Side-chain variants of a minibinder against the immunity protein Imm1

The site considered here on Imm1, an immunity protein from Paenibacillus, poses a problem of mixed chemistry. Built mostly from β-strands, it presents aromatic, aliphatic, polar and acidic groups, and a partner must cover the nonpolar ones while compensating any polar group it removes from water. Variants of a 66-residue minibinder are compared in turn with the best design so far, called the reference. All structures and binding outcomes come from prediction, and none has been measured.

Target sequence: MIKSISIDAWNGATFKEEIVVNPTWTDTLSILRKLDGDKFTLVFFEVSDTDSALVGGGPEYFIVSITIDDSIYTLMNDKQGNSEIPLVAGGQLGNYCDNICIELIPMLEVIRYFYETGKLLELHKWKQE

Starting binder sequence: MNREPIFVFPYEEGWTIITLRDRDTGEYWLDLIDPAGNVKEFGPAPTPLALVRLTREAYRIRRAAR

Predicted complex (target, then binder):
């Protein structure tokens, strides 16, 4: 069960967090769709001391990472990892391997499953960190 | 000094986050500076995604201090 969800809101070099406690799926979807890689760049999900998730980037590509029992998993696509895509997450520009740059629909599928079950959607490929 | 600052993030209520990259290893580090000037160091983070995770941890510490 998700305790809270937060999203960053940037204004130049400074930011603040917008937090929703006990979010519904409608709340969660609305917040995730804000990610634009500019003003809104990082969403955190708090479940427990050992379980959490993050989604960074936008508007086209996202980084998705889920932590379960302190084990960190990063969602992968089917690309070969031969190139990098610049994304902004947590206000920080980074170059991310293209095989972890996830499109909107797969991101939403994985996050909805985690929201509902607390588990990884195993139809997708995950790299344990 | 091997760690070069990349970005300095003024953070509300007098807090500051500095992200750094080690010139020799390429690894990332994060300094969280409270309003009194005390520094908490996080790292190493081998990738940009790992640095994002450090940033989250810094936010949690600042949030808990309120």

In trial 1, L49M is predicted to leave binding about the same. Leu49, on the binder's helix, rests against target Ile63 and Thr74. Methionine keeps only Ile63, while contacts appear elsewhere, including a salt bridge from binder Arg53 to target Glu129. A similarly sized nonpolar residue seems tolerated, but the reference keeps leucine.

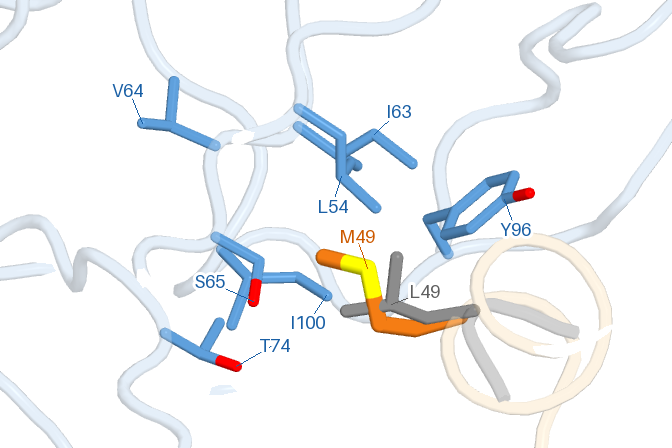
L49M near target Ile63 and Thr74, with the old side chain in gray, the new one in orange and target residues in blue. Dashes in these pictures mark polar contacts in a single prediction; a bond that most other predictions lack is treated as absent in the text.

Trial 2, L49R/R56P, is predicted to diminish binding greatly, and the variant cannot be placed reliably on the target. A charge replaces the leucine beside target Ile63, and binder Arg56 is no longer there to lie against target Phe44 and pair with Glu46. Proline may also distort the helix. Either edit could be responsible, and neither is kept.

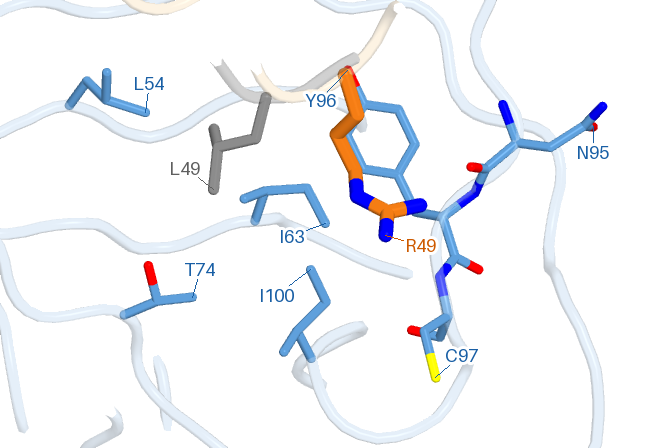
L49R overlaid on the reference pose, near target Leu54, Ile63 and Thr74.

L49A/L51Q, in trial 3, is also predicted to diminish binding sharply, again without a dependable model of the complex. Alanine is probably too short to reach target Ile63 and Thr74. Binder Leu51 only grazes target Gln92, so any harm from glutamine may act through the binder's own fold. The effects cannot be separated, and both edits are dropped.

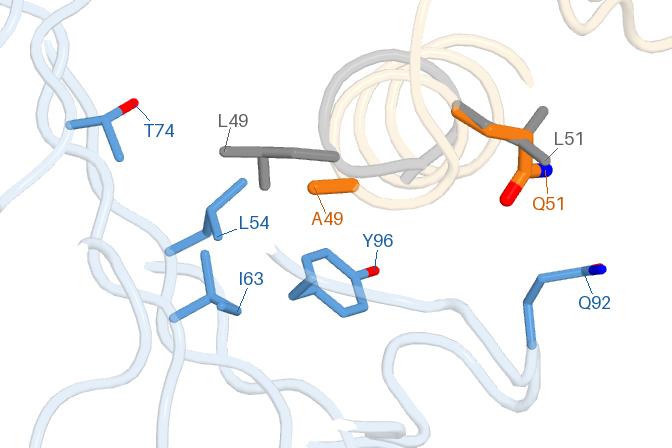
L49A/L51Q overlaid on the reference pose, near target Ile63, Thr74 and Gln92.

Trial 4 introduces Y59H, with little change in predicted binding. The binder's helical Tyr59 touches target Phe15 and Glu17, whereas histidine touches only Phe15. Binder Arg56 and Arg60 lose their salt bridges to target Glu46, and Arg56 pairs with Glu17 instead. The tyrosine appears dispensable, though it stays in the reference.

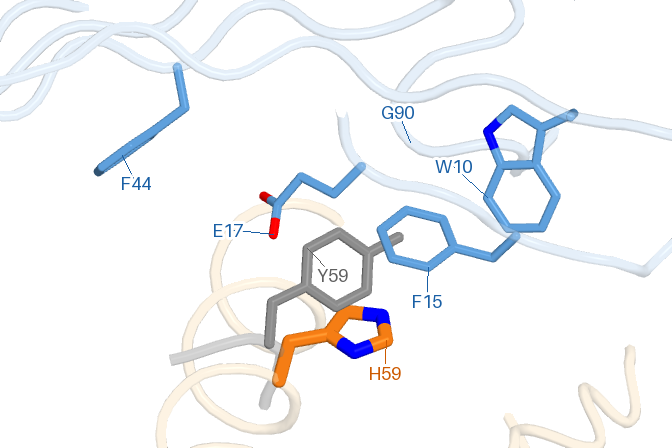
Y59H among target Trp10, Phe15, Glu17 and Phe44.

In trial 5, V52M is predicted to diminish binding. Binder Val52 sits on the helix against target Leu42 and Ala89. Methionine keeps these and extends to Leu54, Ile63 and Tyr96, but binder Leu49 loses its contact with target Ile63. The longer side chain may crowd its neighbor, so touching more of the target need not mean a better fit. Valine stays.

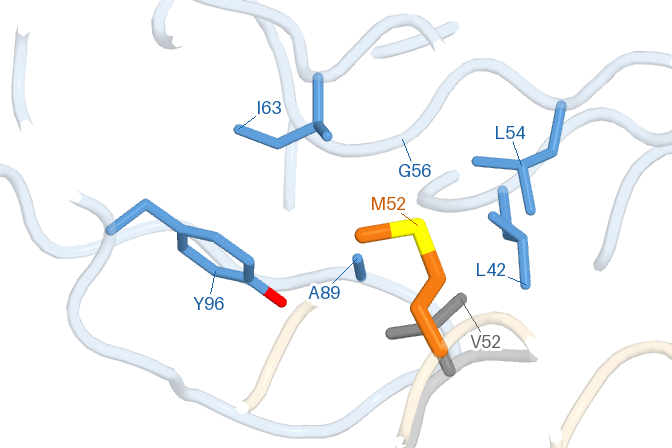
V52M among target Leu42, Leu54, Ile63, Ala89 and Tyr96.

With V52K in trial 6, predicted binding is greatly diminished, and no reliable bound arrangement emerges. Lysine would bring methionine's problem of length to the patch around target Leu42 and Ala89, and probably adds the cost of burying a charge. The edit is rejected.

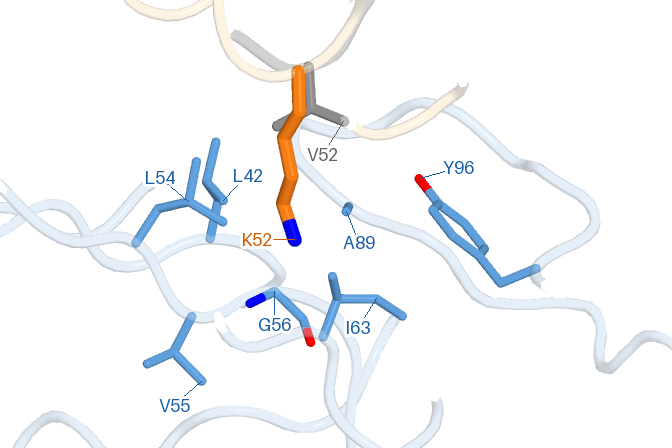
V52K overlaid on the reference pose, near target Leu42, Leu54, Ile63 and Ala89.

Trial 7, Y59M, is predicted to boost binding and becomes the reference. Like histidine, methionine keeps target Phe15 and gives up Glu17, and binder Arg56 switches from target Glu46 to Glu17. Here, however, binder Arg60 holds its salt bridge, binder Phe7 reaches target Trp10, and binder Thr55 hydrogen-bonds to target Gln92. A flexible nonpolar chain may fit beside Phe15 more easily than either polar ring.

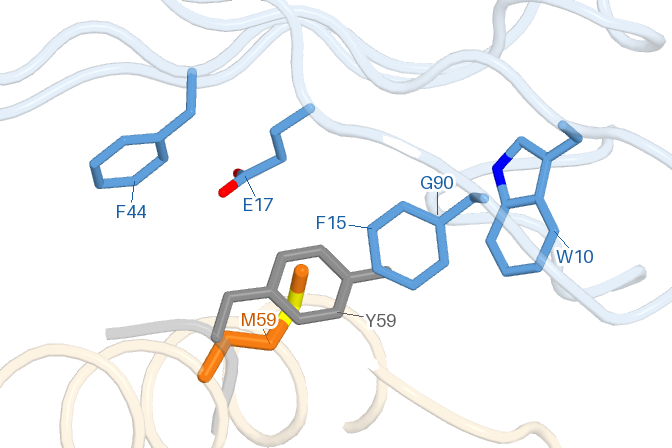
Y59M among target Trp10, Phe15, Glu17 and Phe44.

In trial 8, R53K/R56Y is predicted to diminish binding. The binder's helical Arg53 hydrogen-bonds to target Ser65 and Thr74 and leans on Ile72, while lysine merely contacts Leu54. Tyrosine at binder position 56 retains target Phe44 but loses Leu42 and the Glu17 salt bridge. The lost guanidinium interactions plausibly outweigh small packing gains elsewhere, although each edit's share is unknown. Both arginines stay.

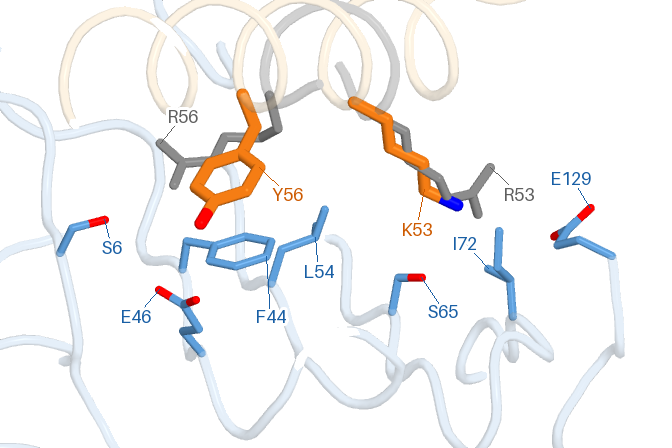
R53K/R56Y near target Phe44, Leu54, Ser65 and Ile72.

Trial 9 combines F7L/R63M and diminishes predicted binding. Phe7, on the binder's first strand, lies against target Trp10, but leucine only brushes Gly91 and Gln92. On the helix, binder Arg63 forms a salt bridge with target Glu17, which methionine cannot replace as it skims Glu17 and Ile19. Either loss could matter, and the reference is unchanged.

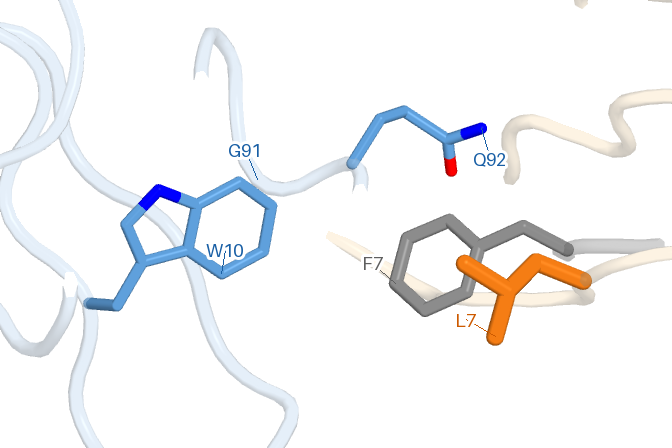
F7L beside target Trp10, Gly91 and Gln92.

P10V/Y11S, in trial 10, is predicted to boost binding greatly, and both edits enter the reference. Binder Pro10 rests against target Thr14, whereas valine makes backbone hydrogen bonds with Ala13 and Phe15. Binder Glu12 also gains a backbone bond to target Phe15, and binder Ser11 keeps the contact with Phe15 that tyrosine had. Among other shifts, binder Phe7 trades target Trp10 for Gln92, and binder Arg56 releases target Glu17. Proline has no backbone NH, so its removal plausibly lets the binder's strand pair with the target's, but no variant separates this from the smaller side chain at position 11.

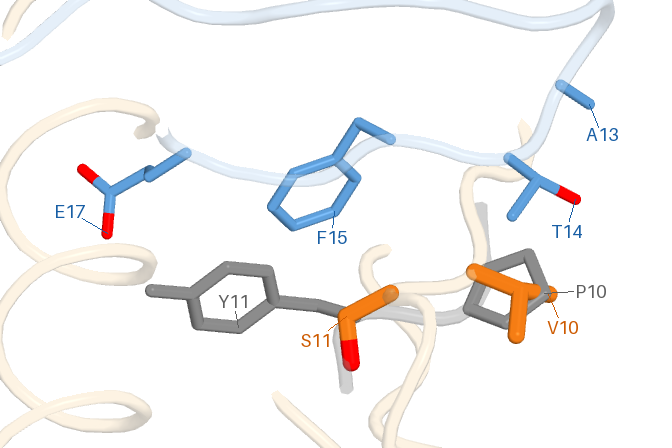
P10V/Y11S alongside target Ala13, Thr14, Phe15 and Glu17.

In trial 11, E12G is predicted to diminish binding. Glu12, in the binder loop after the first strand, bonds to the backbone of target Phe15 and lies along Lys16, while glycine makes no lasting contact. Glycine could form the same backbone bond, so its flexibility probably frays the end of the pairing. Glutamate is retained.

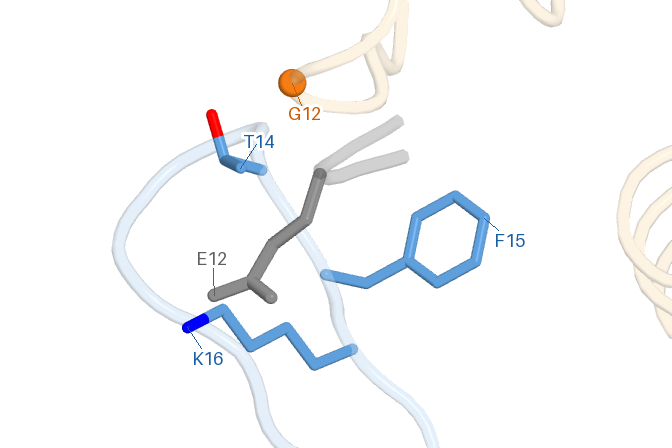
E12G beside target Thr14, Phe15 and Lys16.

Trial 12, P48K/R62Q, leaves predicted binding essentially level. At binder position 48, proline's contact with target Tyr96 gives way to a hydrogen bond from lysine to the Leu93 backbone. Binder Gln62 still touches target Phe15 but lacks arginine's salt bridge to Glu17, and binder Thr19 parts from target Gln92. Gains and losses may cancel, and neither edit is carried forward.

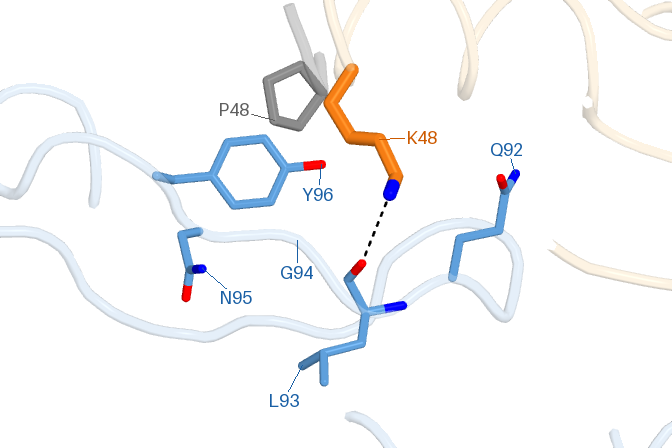
P48K near target Leu93, Gly94 and Tyr96.

In trial 13, F9W is predicted to diminish binding severely. Phe9, on the binder's first strand, nestles among target Trp10, Phe15, Gly91 and Gln92. Tryptophan keeps the aromatic partners and gains Ala13, but leaves Gly91 and Gln92, and binder Met59 loses target Trp10. The indole may be too bulky beside the paired strands, and it is not kept.

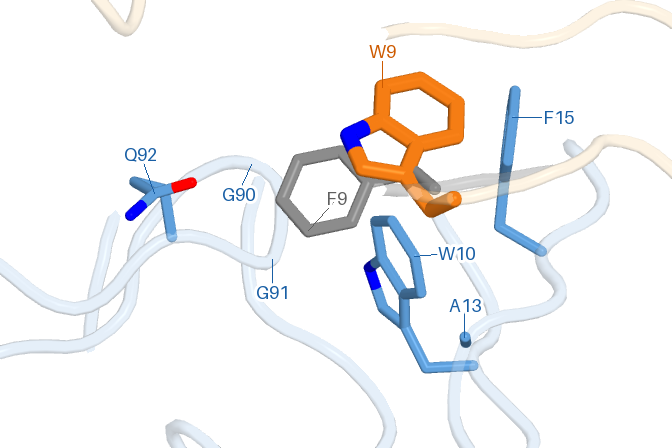
F9W among target Trp10, Ala13, Phe15, Gly91 and Gln92.

R62K, in trial 14, is predicted to diminish binding. On the binder's helix, lysine touches target Phe15 and pairs with Glu17 just as arginine does, although binder Met59 slips from target Trp10. These contacts do not clearly explain the result. Arginine stays.

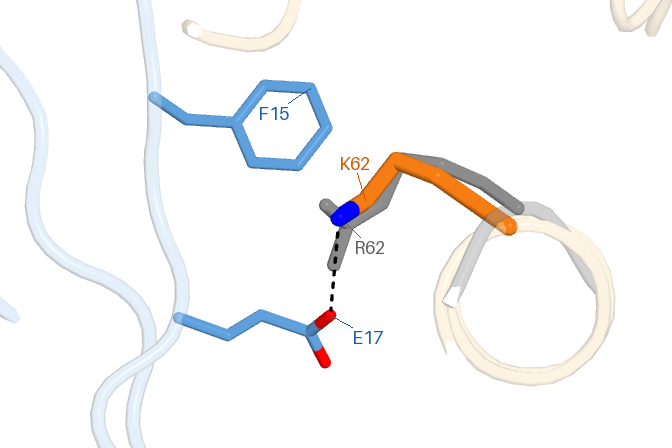
R62K beside target Phe15 and Glu17.

Trial 15 introduces F9A, which is predicted to boost binding and joins the reference. Alanine still meets target Trp10 and Phe15 but gives up Gly91 and Gln92. Binder Phe7 now reaches target Trp10 and Gly91, and binder Val52 shifts from target Ala89 to Leu54. Taken with the tryptophan result, this suggests that a small residue lets its neighbors settle. Binder Met59 loses target Trp10 here too, so that loss alone is a weak explanation for trials 13 and 14.

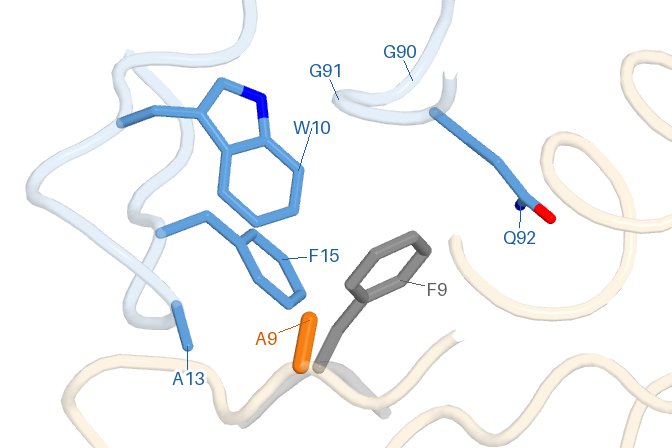
F9A among target Trp10, Ala13, Phe15, Gly91 and Gln92.

In trial 16, T19Y is predicted to diminish binding. Thr19, on the binder's second strand, both touches and hydrogen-bonds to target Gln92, and tyrosine keeps the contact without the bond. Binder Arg56 also loses its links to target Glu46 and the Ala53 backbone, suggesting that the large ring shifts the wider interface. Threonine is retained.

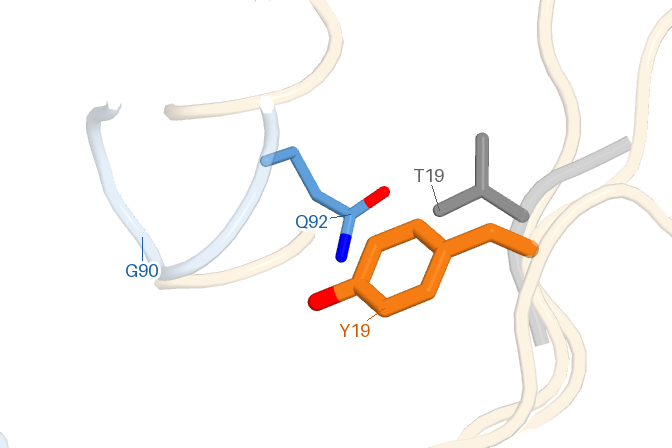
T19Y near target Gly90 and Gln92.

The best design of the series is that of trial 15, which carries F9A/P10V/Y11S/Y59M. Together these edits are predicted to boost binding greatly over the start.

Final binder sequence: MNREPIFVAVSEEGWTIITLRDRDTGEYWLDLIDPAGNVKEFGPAPTPLALVRLTREAMRIRRAAR

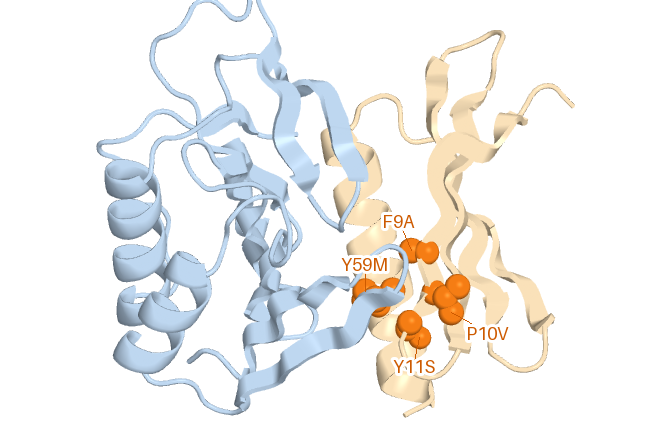
The final complex, with the target in pale blue, the binder in pale orange and the side chains of F9A/P10V/Y11S/Y59M as orange spheres.

The predictions favor a binder whose strand pairs with the target backbone at Ala13 and Phe15. On the binder, that means valine and serine at positions 10 and 11, tested only together, a small residue at 9, and glutamate over glycine at 12. Binder Phe7 covers target Trp10, while the short, polar binder Thr19 bonds to target Gln92. Along the binder's helix, the models favor leucine or methionine at 49 against target Ile63, compact valine at 52 against target Leu42 and Leu54, and methionine at 59 against target Phe15 and Phe44.

Around this nonpolar center, binder Arg53 engages target Ser65, Thr74 and Glu129, and binder arginines 56, 60, 62 and 63 face the acidic patch of target Glu17 and Glu46, although not every salt bridge appears essential. The predictions argue against bulky rings at binder positions 9 and 19, extra length or charge at 52 and, on the weaker evidence of paired edits, a charged or very small residue at 49 or proline in mid-helix.